The target is a YhcH/YjgK/YiaL family protein from Paenibacillus, and the binder is a nanobody (VHH).

Target sequence: MIWGDLEHWEEEKHAYHPALQKAIQYLIKTDLDNAEVGTYPIQGDDMYAMVQAPVTVIRAERKSEHHAKYIDVQYLIGGGEELQVVGRQSRGNRSVENELESKDYELYDEVAGENEITLTPGMFVVYFPNDLHRPVCGRLGGIKLKKVVIKINKSLLGL

Starting nanobody sequence: QVQLVESGGALVQPGGSLRLSCAASGFALSGYLVRWYRQAPGKEREWVATILRHGYLIAYEDSVKGRFTISRDDARNTVYLQMNSLKPEDTAVYYCAKGGHMLGELGGPGSWGQGTQVTVSS

A model of the two together, with the target as the first chain:
Amino acid sequence: MIWGDLEHWEEEKHAYHPALQKAIQYLIKTDLDNAEVGTYPIQGDDMYAMVQAPVTVIRAERKSEHHAKYIDVQYLIGGGEELQVVGRQSRGNRSVENELESKDYELYDEVAGENEITLTPGMFVVYFPNDLHRPVCGRLGGIKLKKVVIKINKSLLGL
Amino acid sequence: QVQLVESGGALVQPGGSLRLSCAASGFALSGYLVRWYRQAPGKEREWVATILRHGYLIAYEDSVKGRFTISRDDARNTVYLQMNSLKPEDTAVYYCAKGGHMLGELGGPGSWGQGTQVTVSS
């Protein structure tokens, strides 16, 4: 996974794959802050943005997930802080639901060696296919967020 | 009333300069990211420049890099677009828009200005 901040993008952008640069450039130039909740194409089915207005829950109420086909670029527009609980699909984690072929997700209750990161507005996180994540968490829950999830077909990165 | 007001548009000759202003009224612009867009006759609205909340990120569309400079003056509640070496293809209505606030405030009614006309012709 990559944890970034738009405030530092000009300095750091050349360390990112061109497909990731395209996604971040879309966030820079597009007024998604004022966009309605919905799906917005960037590059056909290979790259698209989902504008979301979810409410945080405590981490115990959120299953961990990963994807097989799409990479996530998750960007926090506003509303408050977002807690994301992150892990790796390495070994020993037991799946509780596998819809990778039909819906591009797999779910877990217990994940070994999880860490918490706190996103503030303007931060983003990149999740590769084996990055487990519990998004939209909060210490007490109940905070309304606005965020963007850009989905990128991993084939655009040669993966 | 909460609004953004663009000003400074004019008729200029090729090679000339203009400074556009995006002034906030009824709220503090401090901590908002601001974007400039332009719309030429018969074309879709195009992105021009973005300045983030603290000014650490400043980004430009490729055709204006080196000619245009975006800046902010939070004490004057204003974002500027300095446009140098103007070309006929820069002819458009220019709009500013406020985006996300560093404290998590979201956009709302009046997130866009009314526009200011820039015309570059001999």

Residues are numbered sequentially along each chain, not by an antibody scheme. The site on the target includes a helical stretch from Leu6 to Glu11, a run of helix and loop from Leu27 to Asn34, and nearby strand and loop residues around Gly78. It offers acidic side chains, exposed backbone and some hydrophobic surface. All structures and binding effects described here are model predictions, not experimental findings.

Each design is compared with the parent sequence, meaning the best one up to that point.

## Design 1: H54T

His54, in the binder's CDR2, only grazes target Glu7. Swapping it for threonine is computed to be neutral, so the parent sequence stays. Thr54 hydrogen-bonds to Glu7 and rests against it, while binder Arg35 loses its packing with target Lys29. The new bond brings no evident net benefit in this setting.

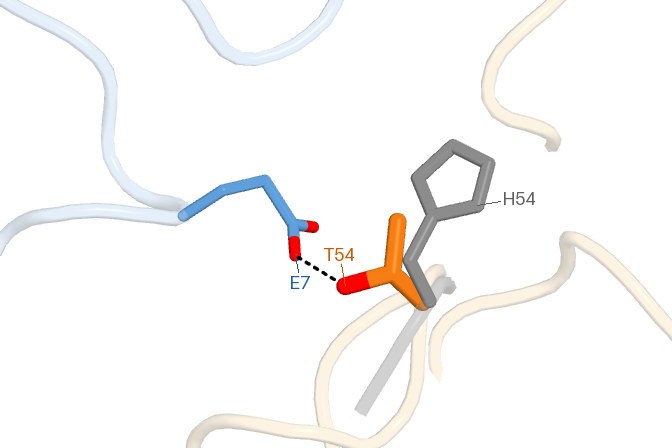
H54T beside target Glu7, with the old side chain in gray, the new one in orange and the target in blue. Each close-up shows one of several predicted models, with close polar atoms joined by dashes; only those that persist from model to model count as bonds in the text.

## Design 2: Y56R and L103S

Binder Tyr56, in CDR2, lies against target Glu7, while Leu103 in CDR3 has no lasting contact. Together the swaps are computed to be favorable, and both enter the parent sequence. Arg56 keeps the Glu7 packing and adds a hydrogen bond to target His8, whereas Ser103 merely brushes target Pro121. Arginine plausibly suits this acidic helix, but neither swap is tested alone.

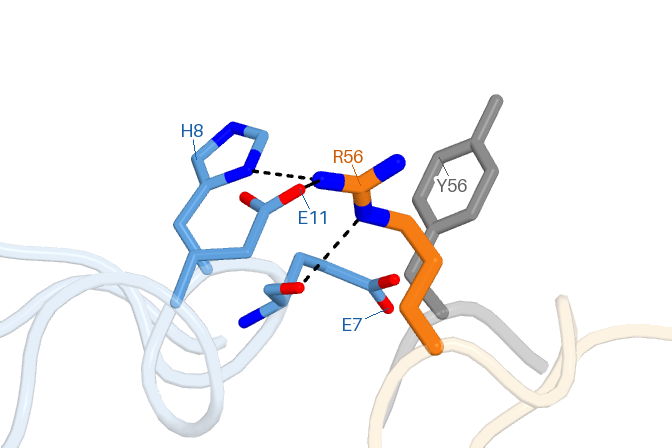
Y56R with target Glu7, His8 and Glu11.

## Design 3: K98D and S111Q

In CDR3, Lys98 lightly touches target Asp31 and Asn34, and Ser111 hydrogen-bonds to that same asparagine. This pair is computed to be strongly unfavorable and is dropped. The binder cannot be placed reliably, so there are no new contacts to interpret. Aspartate may be repelled by target Asp31 and Asp33, and glutamine may be too long to reproduce the serine's bond.

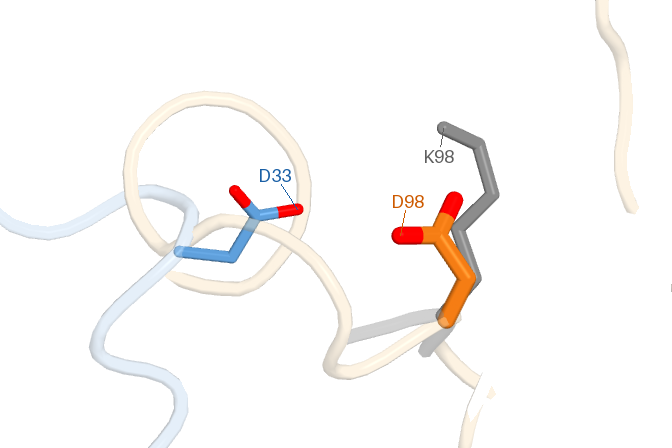
K98D near target Asp33, with the variant overlaid on the parent's pose.

## Design 4: R35Q and M102H

Arg35, in CDR1, hydrogen-bonds to the target backbone at Leu27, Ile28 and Thr30. Met102, in CDR3, just reaches target Pro121. The combination is computed to be unfavorable, leaving the parent sequence unchanged.

The binder adopts a different pose, with Gln35 skimming target Val55. His102 hydrogen-bonds to target Gln52, packs against Gln52, Pro135 and Val149, and bonds through its backbone to Glu65. Losing the arginine's hold may explain the move, though the histidine could contribute.

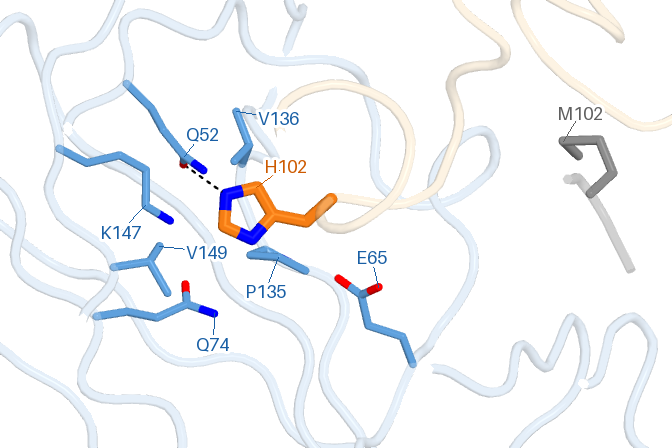
M102H among target Gln52, Glu65, Pro135 and Val149, with the old binder overlaid on the new pose.

## Design 5: T50W and G108S

Thr50, in CDR2, sits against target Ile28 and hydrogen-bonds to its backbone, while Gly108 in CDR3 grazes target Asn34. Computed to be highly unfavorable, these swaps are set aside. No dependable pose emerges. Tryptophan probably crowds a spot that fits a small polar residue, but an effect of serine on the CDR3 loop cannot be excluded.

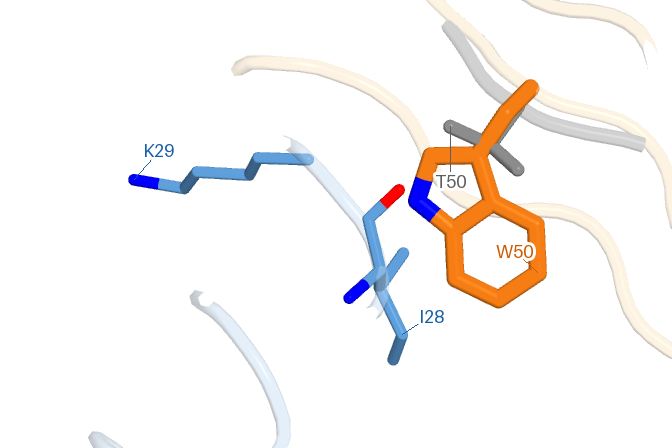
T50W beside target Ile28 and Lys29, with the variant overlaid on the parent's pose.

## Design 6: L52G

Leu52, in CDR2, packs against target Leu6 and Glu7. Removing its side chain is computed to be strongly favorable, and L52G joins the parent sequence.

Gly52 itself hardly meets Glu7, but its neighbor Arg53 gains a backbone hydrogen bond to that residue, a salt bridge with target Asp33 and a hydrogen bond to target Tyr75. Glycine likely gives the loop the room or flexibility to settle against the target. A side chain can make contacts of its own and still hinder better ones nearby.

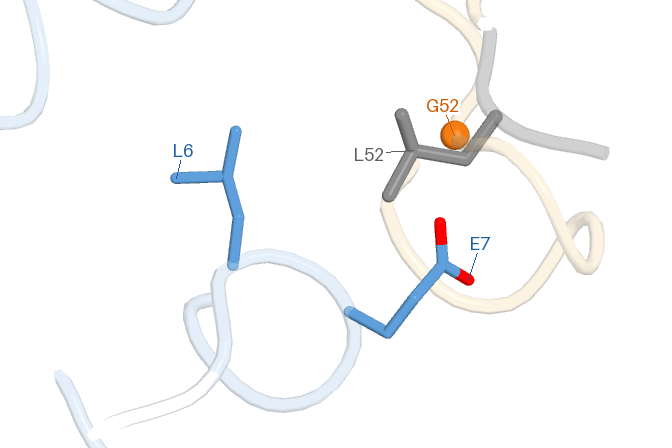
L52G with target Leu6 and Glu7.

## Design 7: R35G and R53L

Binder Arg35 now supplements its bonds to the target backbone with salt bridges to Asp31 and Asp33. Binder Arg53 engages target Glu7, Asp33, Tyr75 and the Ile77 backbone. Replacing both is computed to be very unfavorable, so the arginines stay. The pose changes, leaving Gly35 without a stable partner and Leu53 against target Glu61. Neither replacement offers charge or side-chain hydrogen bonds, which probably explains the departure, although their shares cannot be separated.

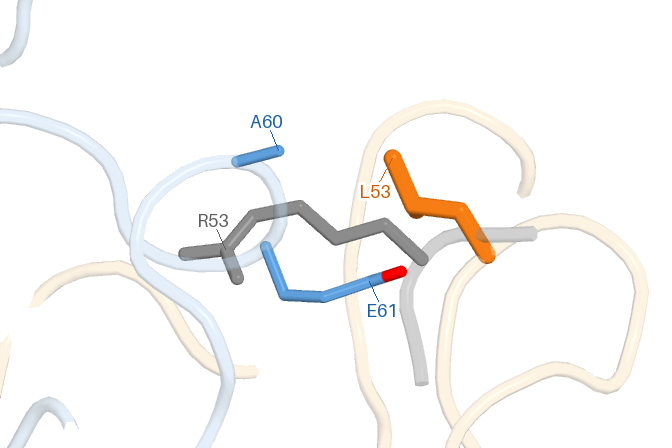
R53L near target Ala60 and Glu61, with the old binder overlaid on the new pose.

## Design 8: G100L

Gly100, in CDR3, hydrogen-bonds through its backbone to target Asp33. Leucine here is computed to be unfavorable and is not kept. It preserves that bond and adds packing against target Ile77, while binder Arg53 loses its salt bridge to Asp33. The contacts do not settle the cause, but the added bulk may strain the loop or crowd its neighbors.

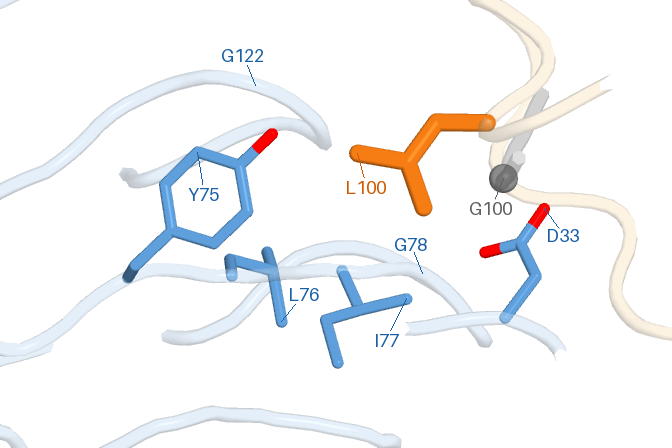
G100L with target Asp33, Tyr75 and Ile77 among the surrounding residues.

## Design 9: H54T

In the current parent sequence, binder His54 packs against target Glu7 and bonds to it through the main chain. The swap is computed to be favorable and is carried forward. Thr54 retains both interactions and adds a side-chain hydrogen bond to Glu7. Binder Arg53 gains packing with target Pro121 and gives up its Asp33 salt bridge, so that bridge appears dispensable.

The same swap is neutral in design 1. The intervening changes, perhaps L52G above all, seem to position CDR2 where the hydroxyl becomes useful.

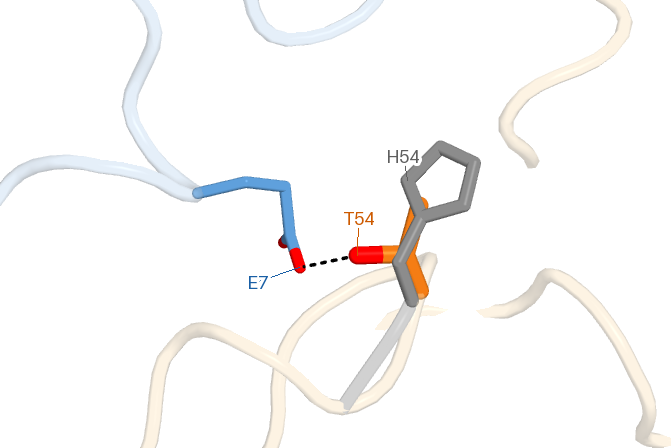
H54T next to target Glu7.

## Design 10: T54G

Binder Thr54 holds target Glu7 through its backbone, its hydroxyl and close packing. A change to glycine is computed to be strongly unfavorable, and threonine remains. Only the backbone bond survives at this position. Despite some new contacts elsewhere, binder Arg35 loses its salt bridges to target Asp31 and Asp33, and binder Arg53 its bond to target Tyr75. Threonine may therefore steady the interface beyond its own partner.

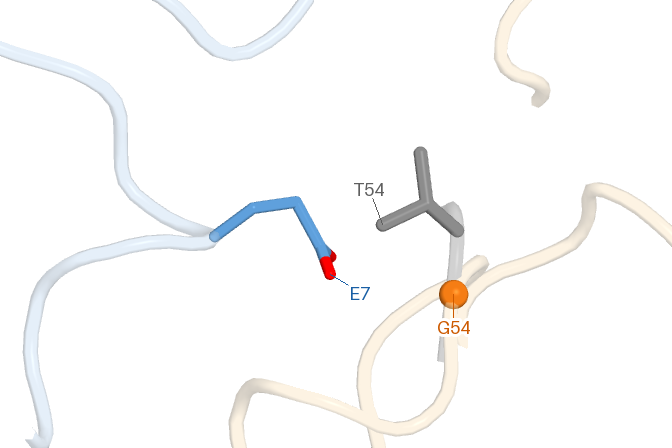
T54G next to target Glu7.

## Design 11: R56E and A59L

In CDR2, Arg56 packs against and hydrogen-bonds to target Glu7 and His8, and forms a salt bridge with Glu11. Binder Ala59 lightly brushes target Glu10 and Ile28. The double swap is computed to be highly unfavorable and is discarded. The binder shifts to another pose, where Glu56 has no consistent contact and Leu59 lies on target Gly141 and Gly142. Repulsion from the acidic helix is a likely cause, possibly compounded by leucine's bulk.

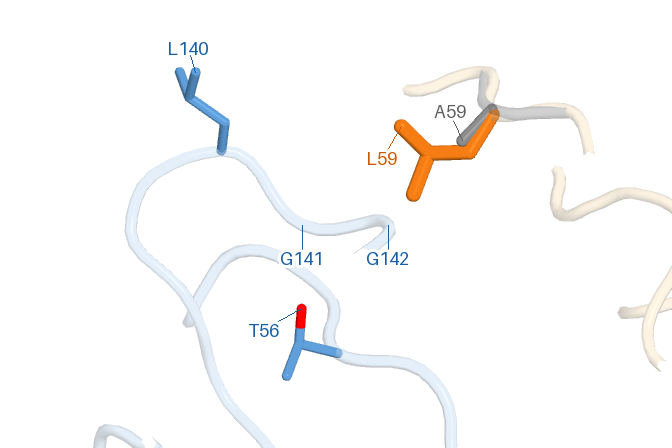
A59L near target Gly141 and Gly142, with the old binder overlaid on the new pose.

## Design 12: R35H

Binder Arg35 bonds to the backbone of target Leu27, Ile28 and Thr30 and pairs with Asp31 and Asp33. Histidine in its place is computed to be very unfavorable, so the parent sequence stands. In the resulting new pose, His35 only skims target Val55 and Arg62. This single swap isolates the importance of Arg35: a shorter, mostly neutral ring presumably cannot span the same backbone and acidic groups.

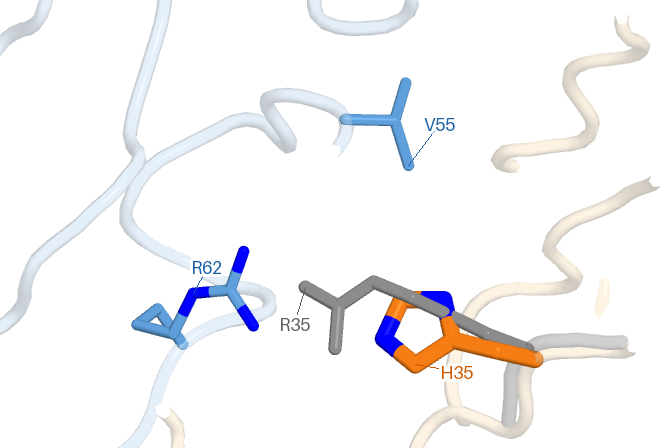
R35H near target Val55 and Arg62, with the old binder overlaid on the new pose.

## Design 13: R53V and T54R

The side chain of binder Arg53 hydrogen-bonds to target Tyr75 and the Ile77 backbone and lies against Pro121 and Gly122. Binder Thr54 grips target Glu7. These swaps are computed to be unfavorable, and neither is retained.

Both positions keep their backbone bonds to Glu7, and Val53 packs against it, but the distant contacts and the hydroxyl bond disappear. The links from binder Arg35 to target Asp33 and from binder Lys98 to target Asn34 also go. An arginine one position along apparently cannot stand in for the original.

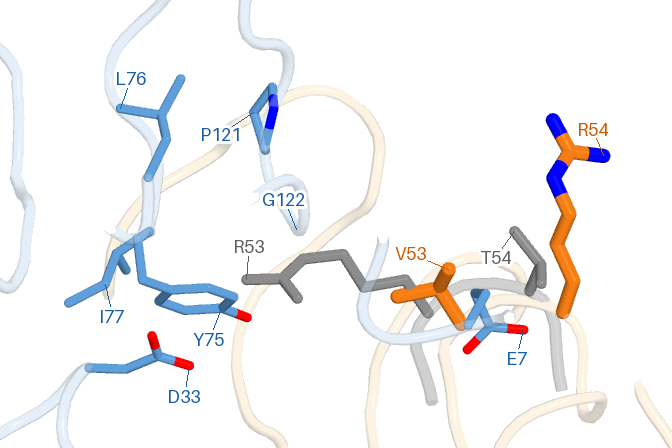
R53V and T54R with target Glu7, Asp33, Tyr75, Ile77, Pro121 and Gly122.

## Design 14: T54K

Lysine replaces binder Thr54, whose hydroxyl bonds to target Glu7. The result is computed to be unfavorable, and the parent sequence is unchanged. Lys54 keeps the packing and backbone bond but forms no salt bridge with Glu7. Binder Arg35 loses its salt bridges, and binder Arg53 its bond to target Ile77. A short, well-placed hydrogen-bond donor seems to matter more here than positive charge.

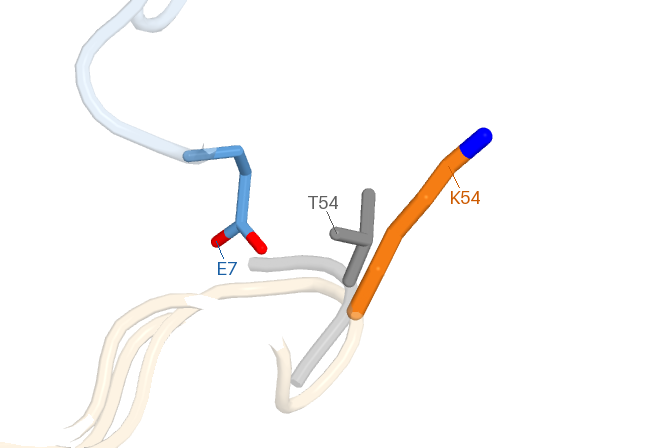
T54K next to target Glu7.

## Design 15: L57T

Leu57, in CDR2, nestles against target Leu6, Glu7 and Ile28, with a backbone bond to Glu7. Threonine is computed to be strongly unfavorable and is not adopted. It hydrogen-bonds to the backbone of Leu6 and Glu7 but no longer packs with Leu6 or Ile28. Binder Gly55 also loses its bond to Glu7, and binder Arg53 its contact with target Pro121. The new polar bonds probably cannot replace leucine's hydrophobic fit.

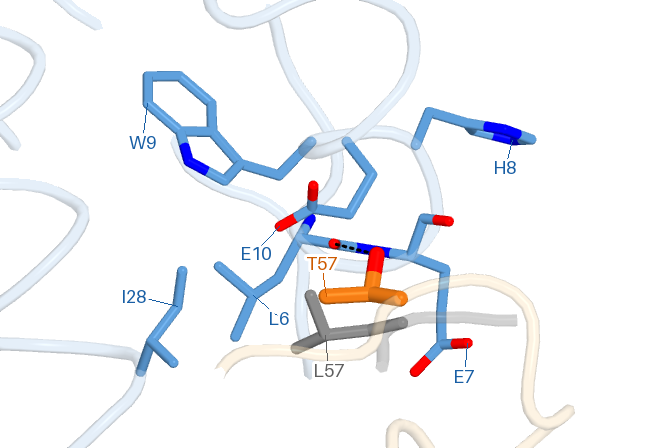
L57T with target Leu6, Glu7 and Ile28 among the surrounding residues.

## What the predictions favor

The best sequence overall is design 9, carrying L52G, H54T, Y56R and L103S. Relative to the start, this set is computed to be strongly favorable, and its predicted interface is confident.

Final nanobody sequence: QVQLVESGGALVQPGGSLRLSCAASGFALSGYLVRWYRQAPGKEREWVATIGRTGRLIAYEDSVKGRFTISRDDARNTVYLQMNSLKPEDTAVYYCAKGGHMSGELGGPGSWGQGTQVTVSS

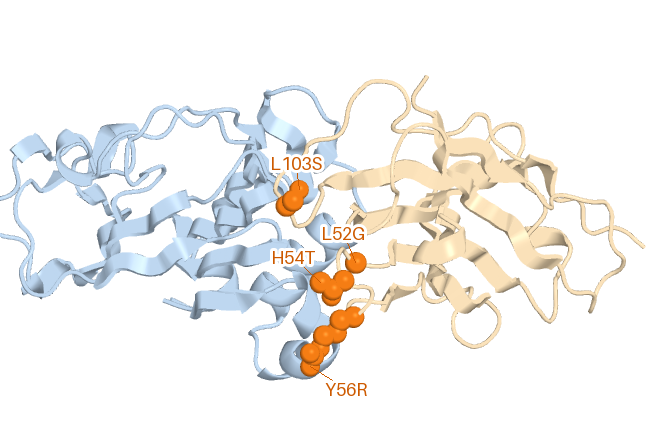
The final complex, with the target in pale blue, the binder in pale orange and side chains that differ from the start as orange spheres.

The predictions favor a binder anchored by Arg35, which meets both exposed target backbone and the aspartates at 31 and 33. In CDR2 they favor glycine at 52, threonine at 54 to bond with target Glu7, and hydrophobic leucine at 57 against target Leu6 and Ile28. Binder Thr50, Arg53 and Arg56 also appear well suited, though they are changed only in paired swaps. CDR3 fares better with glycine than leucine at 100. Framework Tyr37, Trp47 and Trp112 contact the target around Lys29 and Asp31 but are untested.

The predictions argue against shortening binder Arg35, restoring leucine at 52, placing glycine or a long basic side chain at 54, or trading Leu57 for a small polar residue. With less certainty, they also disfavor acidic residues at binder positions 56 and 98 and bulky ones at 50 and 59.